# Tuning a minibinder against a regulator of NAD metabolism

The target is a transcriptional regulator of NAD metabolism from Paenibacillaceae, and the sequence used here may cover just one domain of it.

Target sequence: MSDRTERQKKLLNELASVDGAISGSELAERCQVTRQVVVHDIAILRAAGEPIVSTPRGYLLQRSPRLEERVLSVYHPPELTGVELQILVDYGFQIKDVIVEHPFYGELRGSLQLSSRRDVADFLKQIEANTGTLLSTLTDGYHLHTIQANSFAYLQEAIEQLQKNGIRVMA

The binding site combines a strand edge, running from Y105 to S111, with a neighboring, largely helical surface from F123 to L138. The target's F104 sits in a loop just before the strand.

Starting minibinder, 67 residues: GVVERYEVPFGEYSDQSEPVRVMLRIDRDPSLSIEEKRRKLREYLREKEKKAPGERKLTVIIRDRPQ

Folding the sequences together gives this model.
């Protein structure tokens, strides 16, 4: 780790203190420097490896944002599993698990951790020879997924694509 | 109600479907009462949990429910 000036530490702290972008003019004001100094210091911090992103609205410290979760309840026959999972990852959702509610056993939750087309393809290869072995077989196709994302702005569009492909979404 | 939680390997063995097939076999056995099915399930889960260093897990949460 390289040494940093107190000015650069303050700038980084100001970026860390907000949940979003700060304009260069606002940073200059908060740090009591010129905008030119902000640009210079940002360049140094980025070269030192800080995950600072320039956006049209200003500078953003790209922290690991808290992922939001939703539980999606679905029904489909097993041959639509690939289509389901692929649509979800294409919309930017990470598929954490599959959940079934069994009348005698209770809740069964299998870890998936799928976030890309490659992950889906690898998963499907693992179950290819045994289509009837999905957890949802225990409930005749009814199951839930916990999905994770930074934003669910496109969730309704993803649901519409699932429904167009014969996947029923219930909540 | 009593809640029991088990974590067993899922996809770690050469037969990725073993837990589901075992659960289906127990569930569909007409000679077993509901209590016997739950007992056999617990026995299987306990044995499988002891053999489970794997990364991918199936979590089974067994709740008391009226039957």
């Amino acid at each position: 780790m390289s040494d940093r000036t107190e000015r650069q530490k303050k700038l980084l702290n100001e970026l860390a203190s907000v949940d979003g972008a700060i304009s260069g003019s606002e940073l200059a004001e908060r740090c009591q420097v010129t905008r030119q100094v902000v640009v210079h210091d940002i360049a140094i911090l980025r070269a030192a490896g800080e995950p600072i992103v320039s956006t049209p609205r200003g500078y953003l410290l790209q922290r690991s944002p808290r992922l939001e979760e939703r539980v999606l309840s679905v029904y489909h026959p097993p041959e639509l599993t690939g289509v389901e999972l692929q649509i979800l990852v294409d919309y930017g959702f990470q598929i954490k698990d599959v959940i079934v509610e069994h009348p005698f056993y209770g809740e069964l939750r299998g870890s998936l951790q799928l976030s890309s087309r490659r992950d889906v393809a690898d998963f499907l290869k693992q179950i290819e020879a045994n289509t009837g072995t999905l957890l949802s077989t225990l409930t005749d196709g009814y199951h839930l997924h916990t999905i994770q994302a930074n934003s669910f702005a496109y969730l309704q569009e993803a649901i519409e694509q699932l429904q167009k492909n014969g996947i029923r979404v219930m909540a | 109600g009593v809640v029991e939680r088990y974590e067993v390997p899922f996809g770690e063995y050469s037969d990725q479907s073993e837990p589901v097939r075992v659960m289906l076999r127990i569930d569909r056995d007409p000679s077993l009462s509901i209590e016997e099915k739950r007992r056999k399930l617990r026995e299987y889960l306990r044995e499988k949990e002891k053999k489970a260093p794997g990364e991918r897990k199936l979590t089974v949460i067994i709740r008391d429910r009226p039957q």

The binder lays its second strand along the target's strand, rests its first helix against T133, L135 and L138, and reaches F104 and Y105 with its second helix. Every complex described here is a model, so both structures and binding outcomes are predictions, not measurements. Mutations always refer to the binder, and each trial is built on and compared with the best design so far.

## Trial 1: K37R + I62F

K37, in the second helix, and I62, in the second strand, both only graze the target's Y105. The double mutant is predicted to bind better and becomes the best design so far.

F62 now rests against Y105, while R37 brushes target F104 and Y105. The larger aromatic side chain plausibly covers the tyrosine better, though neither mutation is tested alone.

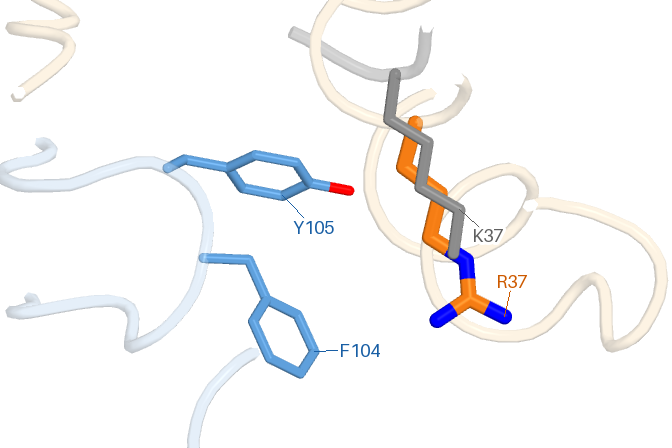
K37R beside target F104 and Y105, with the old side chain in gray, the new one in orange and target residues in blue. Each close-up shows one of several predicted models, with close polar atoms joined by dashes; some don't hold up in repeat predictions, and the text doesn't count them.

## Trial 2: L58I

L58, in the second strand, leans on the target's L135. Computed binding goes down with isoleucine, so leucine stays.

The variant cannot be placed reliably on the target. Isoleucine branches closer to the backbone, which may fit this spot less well despite its similar hydrophobicity.

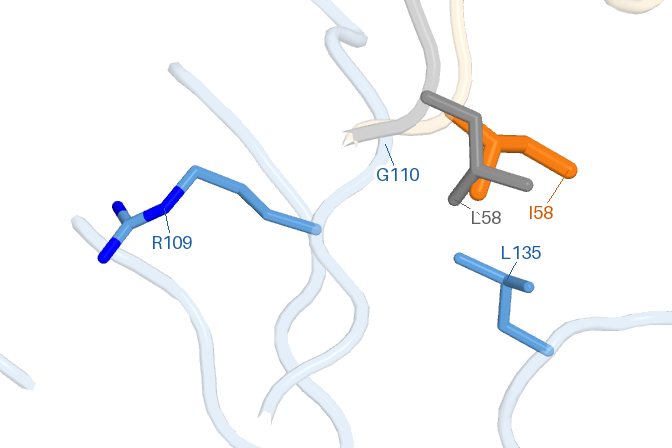
L58I with target R109, G110 and L135.

## Trial 3: F10N

The loop residue F10 lay against target G110 at the start, but has no consistent contact in the best design so far. Asparagine is predicted to impair binding and is dropped.

N10 finds no partner either, and the binder's M23 loses touch with target L138. The contacts offer no direct explanation.

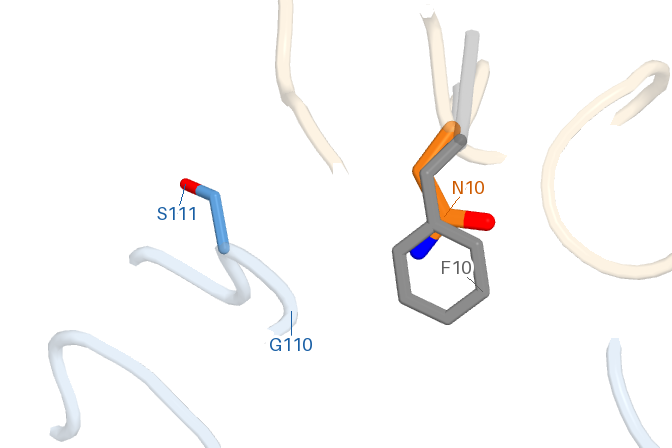
F10N near target G110 and S111.

## Trial 4: R21E + L41R

R21, in the first helix, makes no lasting target contact, while L41, in the second, sits against the target's Y105. The pair is predicted to be highly damaging and is discarded.

No dependable binding mode emerges. Putting a charge where leucine met an aromatic ring is a likely cost, but the charge reversal at 21 could also matter.

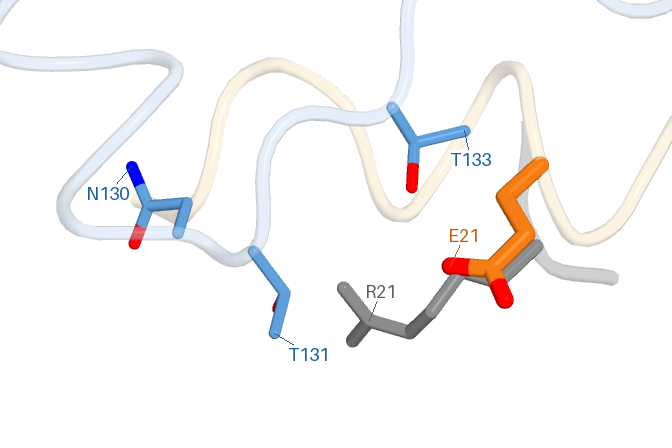
R21E, overlaid on the earlier design's pose, with target N130, T131 and T133.

## Trial 5: I61R

I61, in the second strand, hydrogen-bonds backbone to backbone with the target's E107 and also lies against that residue. Arginine is predicted to boost binding and is carried forward.

R61 preserves both interactions and adds a salt bridge to E107. A positive partner probably suits the glutamate better than a purely hydrophobic one.

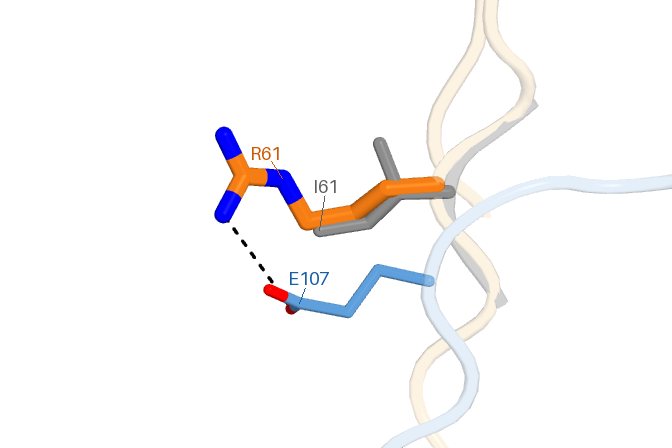
I61R next to target E107.

## Trial 6: L24Y + T59R + V60I + R63F

L24, in the first helix, touches target T137 and L138. Along the second strand, T59 pairs with the backbone of target R109, V60 meets L108, and R63 forms a salt bridge to E101 and a backbone bond to Y105. Computed binding falls sharply, and all four mutations are dropped.

The modeled placement is uncertain. Removing the charge at 63 and putting an arginine opposite target R109 are both plausible causes.

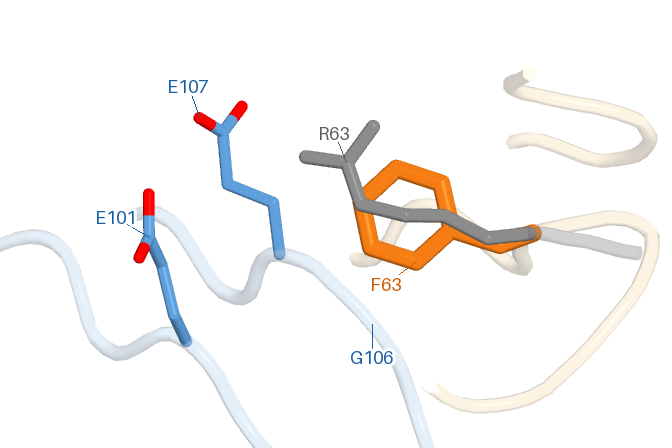
R63F with target E101, G106 and E107.

## Trial 7: L24Q

Here L24, lying against the target's T137 and L138, changes alone. The glutamine variant is predicted to bind better and becomes the best design so far.

Q24 stays in contact with L138 and hydrogen-bonds to T137. A long side chain with a polar tip seems to suit this border between a hydrophobic residue and a hydroxyl group.

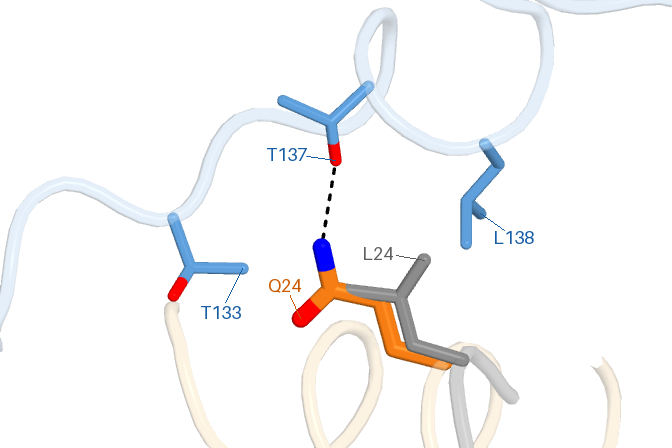
L24Q with target T133, T137 and L138.

## Trial 8: I34Y

I34, in the second helix, nestles against the target's F104. Tyrosine is predicted to diminish binding greatly, so isoleucine remains.

Y34 still reaches F104, but the binder's D27 no longer does, and R63 loses its backbone bond to target Y105. The bulkier ring may push neighboring parts of the interface out of position.

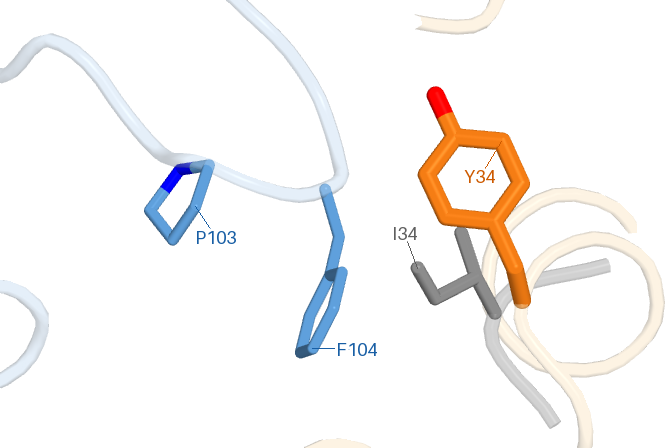
I34Y beside target P103 and F104.

## Trial 9: F62Y + R63H

In the second strand, F62 rests on the target's Y105, and R63 forms salt bridges with E101 and E107. This variant is predicted to bind much worse and is set aside.

Its position on the target is unresolved. Histidine is shorter than arginine and mostly neutral, so it probably serves the glutamates poorly, although the added hydroxyl at 62 may contribute.

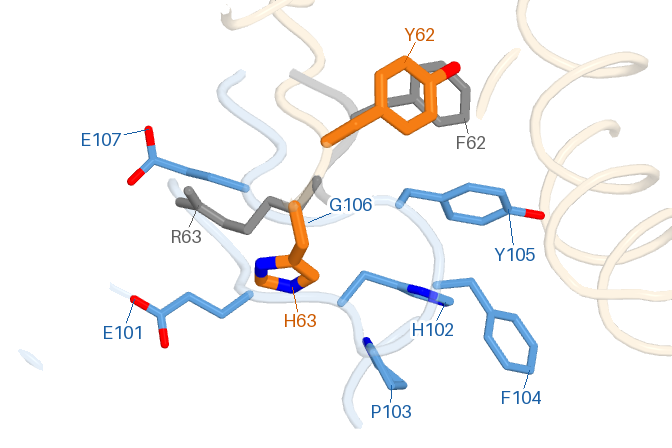
R63H and F62Y along the target stretch from E101 to E107.

## Trial 10: F10L + Y13A + R37K + R56E

Among the loop residues, F10 now contacts target G110 and S111, Y13 skims Q126 and N130, and R56 skims S111 to Q113. R37, in the second helix, lies against target F104. Together the mutations are predicted to impair binding, and none is kept.

A13 touches Q126, K37 still meets F104, and E56 hydrogen-bonds to S111. However, L10 has no stable contact, and the binder's K57 loses a hydrogen bond to S111. These losses may outweigh the gains.

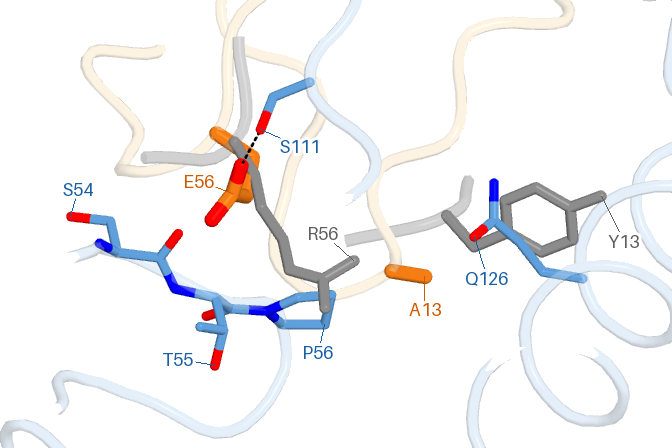
Y13A and R56E with target P56, S111 and Q126, the old binder overlaid on the new pose.

## Trial 11: Y13N + Q16T + D27W + L58D

Y13 lightly touches target Q126 and N130, and Q16, in the first helix, does the same with F123 and I127. Further along that helix, D27 hydrogen-bonds to target H102 and Y105, while the strand's L58 contacts L135. Computed binding drops steeply, and the set is rejected.

No trustworthy pose results. Tryptophan cannot mimic aspartate's hydrogen bonding, and D58 would place a charge against a leucine, so either could be responsible.

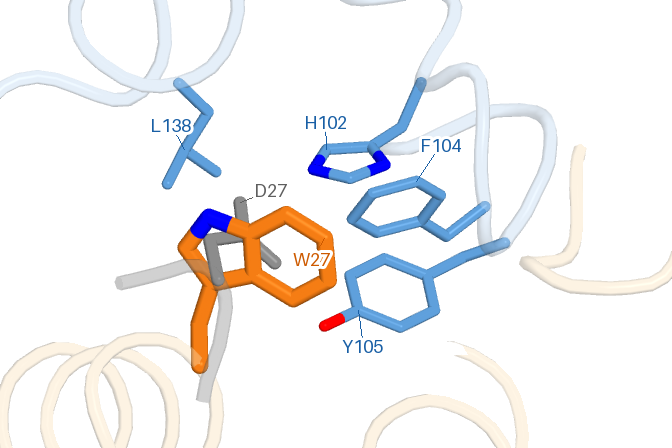
D27W, overlaid on the earlier design's pose, with target H102, F104, Y105 and L138.

## Trial 12: Q24L + D27M

Both first-helix residues make hydrogen bonds, Q24 to the target's T137 and D27 to its H102 and Y105. The pair is predicted to be very damaging and is not retained.

L24 contacts T133 and L138, and M27 settles against Y105, L108 and L138. The hydrogen bonds vanish, and the binder's M23 loses Y105 and L138. M27 appears to compete for a patch that M23 already covered, though the return to leucine at 24 probably costs something too.

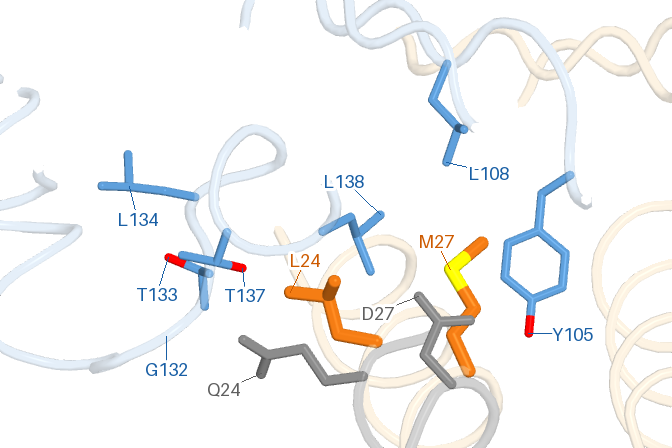
D27M and Q24L with target Y105, L108, T133, T137 and L138.

## Trial 13: R37K + L45A + R61I + R63P

In the second helix, R37 touches target F104 and L45 has no regular target partner. The strand's R61 and R63 engage the target's E107, with R63 also reaching E101. The combination is predicted to bind far worse and is abandoned.

The model gives no reliable arrangement. Both strand charges are gone, and proline lacks the backbone NH used in strand pairing, which together could explain the drop.

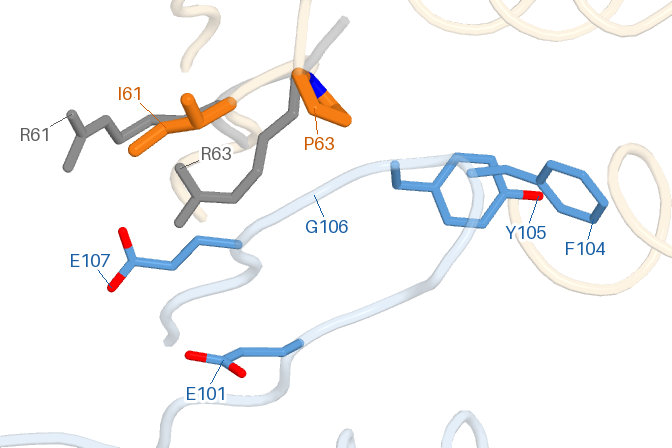
R61I and R63P with target E101, Y105, G106 and E107.

## Trial 14: S17A

S17, in the first helix, sits against the target's T133. With alanine, computed binding goes down, so serine stays.

A17 keeps that contact and adds one to target N130. Serine's hydroxyl may suit these polar surroundings, but the contacts do not account for the decline.

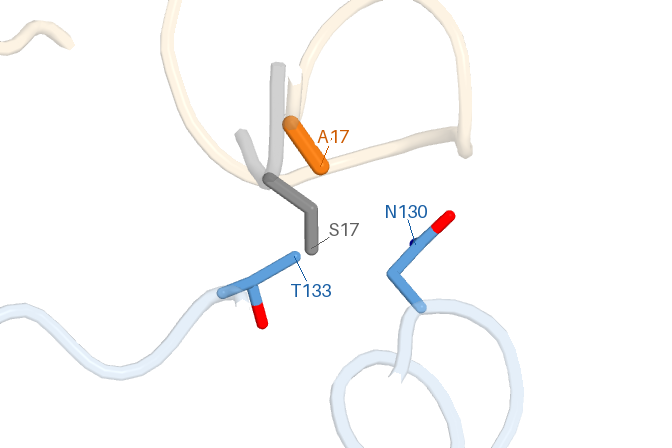
S17A near target N130 and T133.

## Trial 15: E12Y + S14G + Q24R + K57A

In the loops, E12 has no persistent contact, S14 grazes target N130, and K57 bonds to S111. Q24, in the first helix, hydrogen-bonds to target T137. The set is predicted to be advantageous and becomes the best design so far.

Y12 lies against the target's L112, F123 and I127 and makes a backbone hydrogen bond with T133. R24 bonds to T137 and the backbone of G132. A57 retains the backbone pairing with S111, and G14 has no stable contact. Covering a hydrophobic patch with tyrosine is an appealing explanation, but no mutation is isolated.

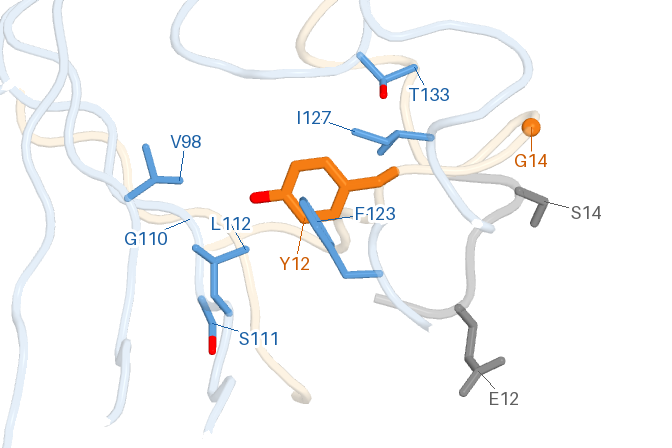
E12Y and S14G with target L112, F123, I127 and T133, the old binder overlaid on the new pose.

## Trial 16: R38T + A57G + V60A + R63E

R38, in the second helix, hydrogen-bonds to the backbone of target F104 and Y105. A57 pairs with target S111, V60 contacts L108, and R63 bridges to E101. These mutations are predicted to diminish binding severely and are discarded.

The variant has no well-defined pose. E63 would face like charges, while T38 and A60 may be too short to reach their former partners.

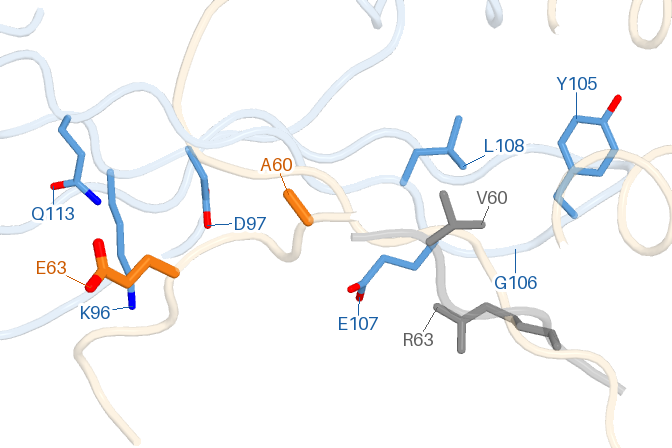
R63E and V60A, overlaid on the earlier design's pose, with target Y105, E107 and L108.

## Trial 17: M23Q + I26L + R38H + A57R

In the first helix, M23 covers target Y105, L108 and L138, and I26 just reaches Y105. R38 bonds to the target backbone at F104 and Y105, and A57 at S111. Computed binding goes down a long way, leaving the best design so far unchanged.

Placement is again doubtful. Possible causes include a polar glutamine on the hydrophobic patch and the shorter reach of histidine at 38.

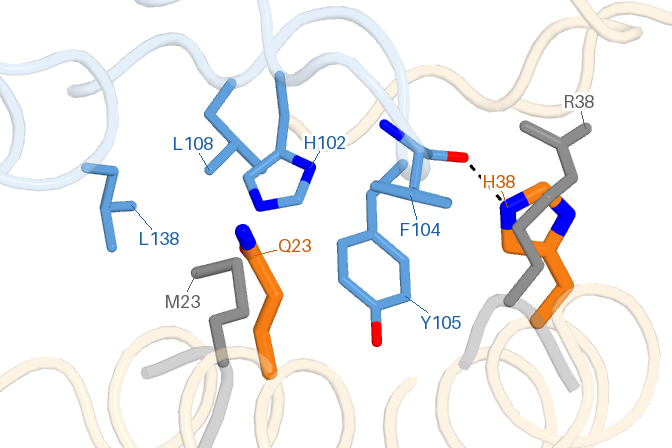
M23Q and R38H with target H102, F104, Y105, L108 and L138.

## Trial 18: I34K + R37Y

I34 and R37 both press against the target's F104 from the second helix. The double mutant is predicted to bind much worse and is dropped.

It cannot be positioned with confidence. Lysine may be too polar and tyrosine too bulky around F104, but their effects cannot be separated.

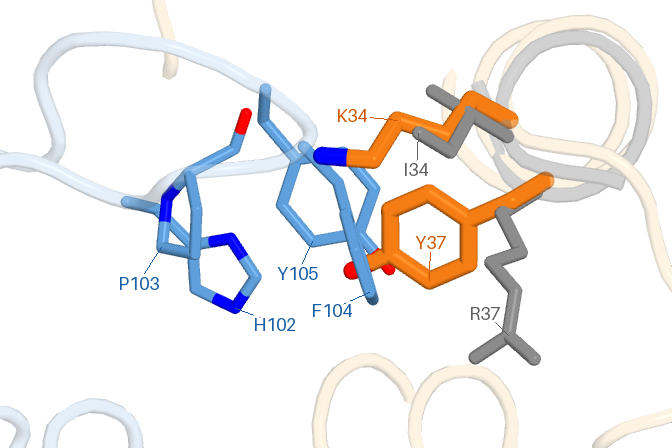
R37Y and I34K, overlaid on the earlier design's pose, with target H102 to Y105.

## The final design

The overall best design comes from trial 15 and carries E12Y + S14G + L24R + K37R + K57A + I61R + I62F. It is predicted to bind far better than the start, with a confidently modeled interface.

Final sequence: GVVERYEVPFGYYGDQSEPVRVMRRIDRDPSLSIEERRRKLREYLREKEKKAPGERALTVRFRDRPQ

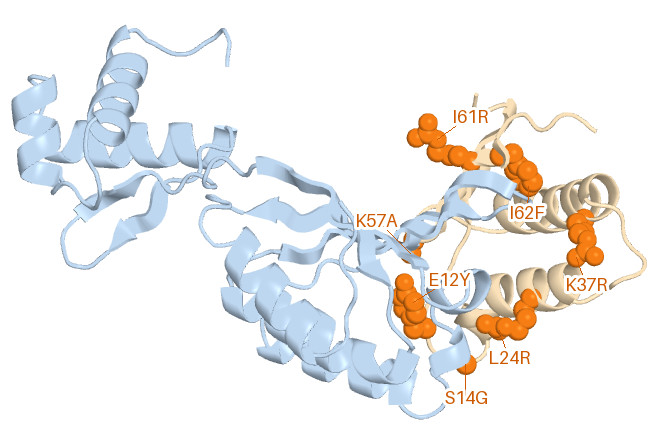
The final complex, with the target in pale blue, the binder in pale orange and side chains that differ from the start as orange spheres.

## What this target wants

The predictions favor a binder strand that pairs with the target's backbone from Y105 to S111 and offers positive charge near E101 and E107. Arginine at binder position 61 helps on its own, although its salt bridge is absent from the final model. Every variant replacing R63 is predicted to bind far worse, but each also carries other mutations.

The models also favor well-fitted hydrophobic side chains: the binder's M23, L41 and F62 around target Y105, V60 on L108, L58 on L135, and I34 on F104. The binder's Y12 extends this coverage to target L112, F123 and I127.

Around these patches, the favored binder residues are polar: serine at 17, glutamine or arginine at 24 facing target T137, aspartate at 27 for H102 and Y105, and arginine at 38 for the backbone of F104 and Y105.

Single mutations argue against tyrosine at 34, isoleucine at 58, asparagine at 10 and alanine at 17. Combined mutations suggest, less firmly, avoiding charges on the hydrophobic patches, proline in the pairing strand, and hydrophobic replacements for the residues that make hydrogen bonds.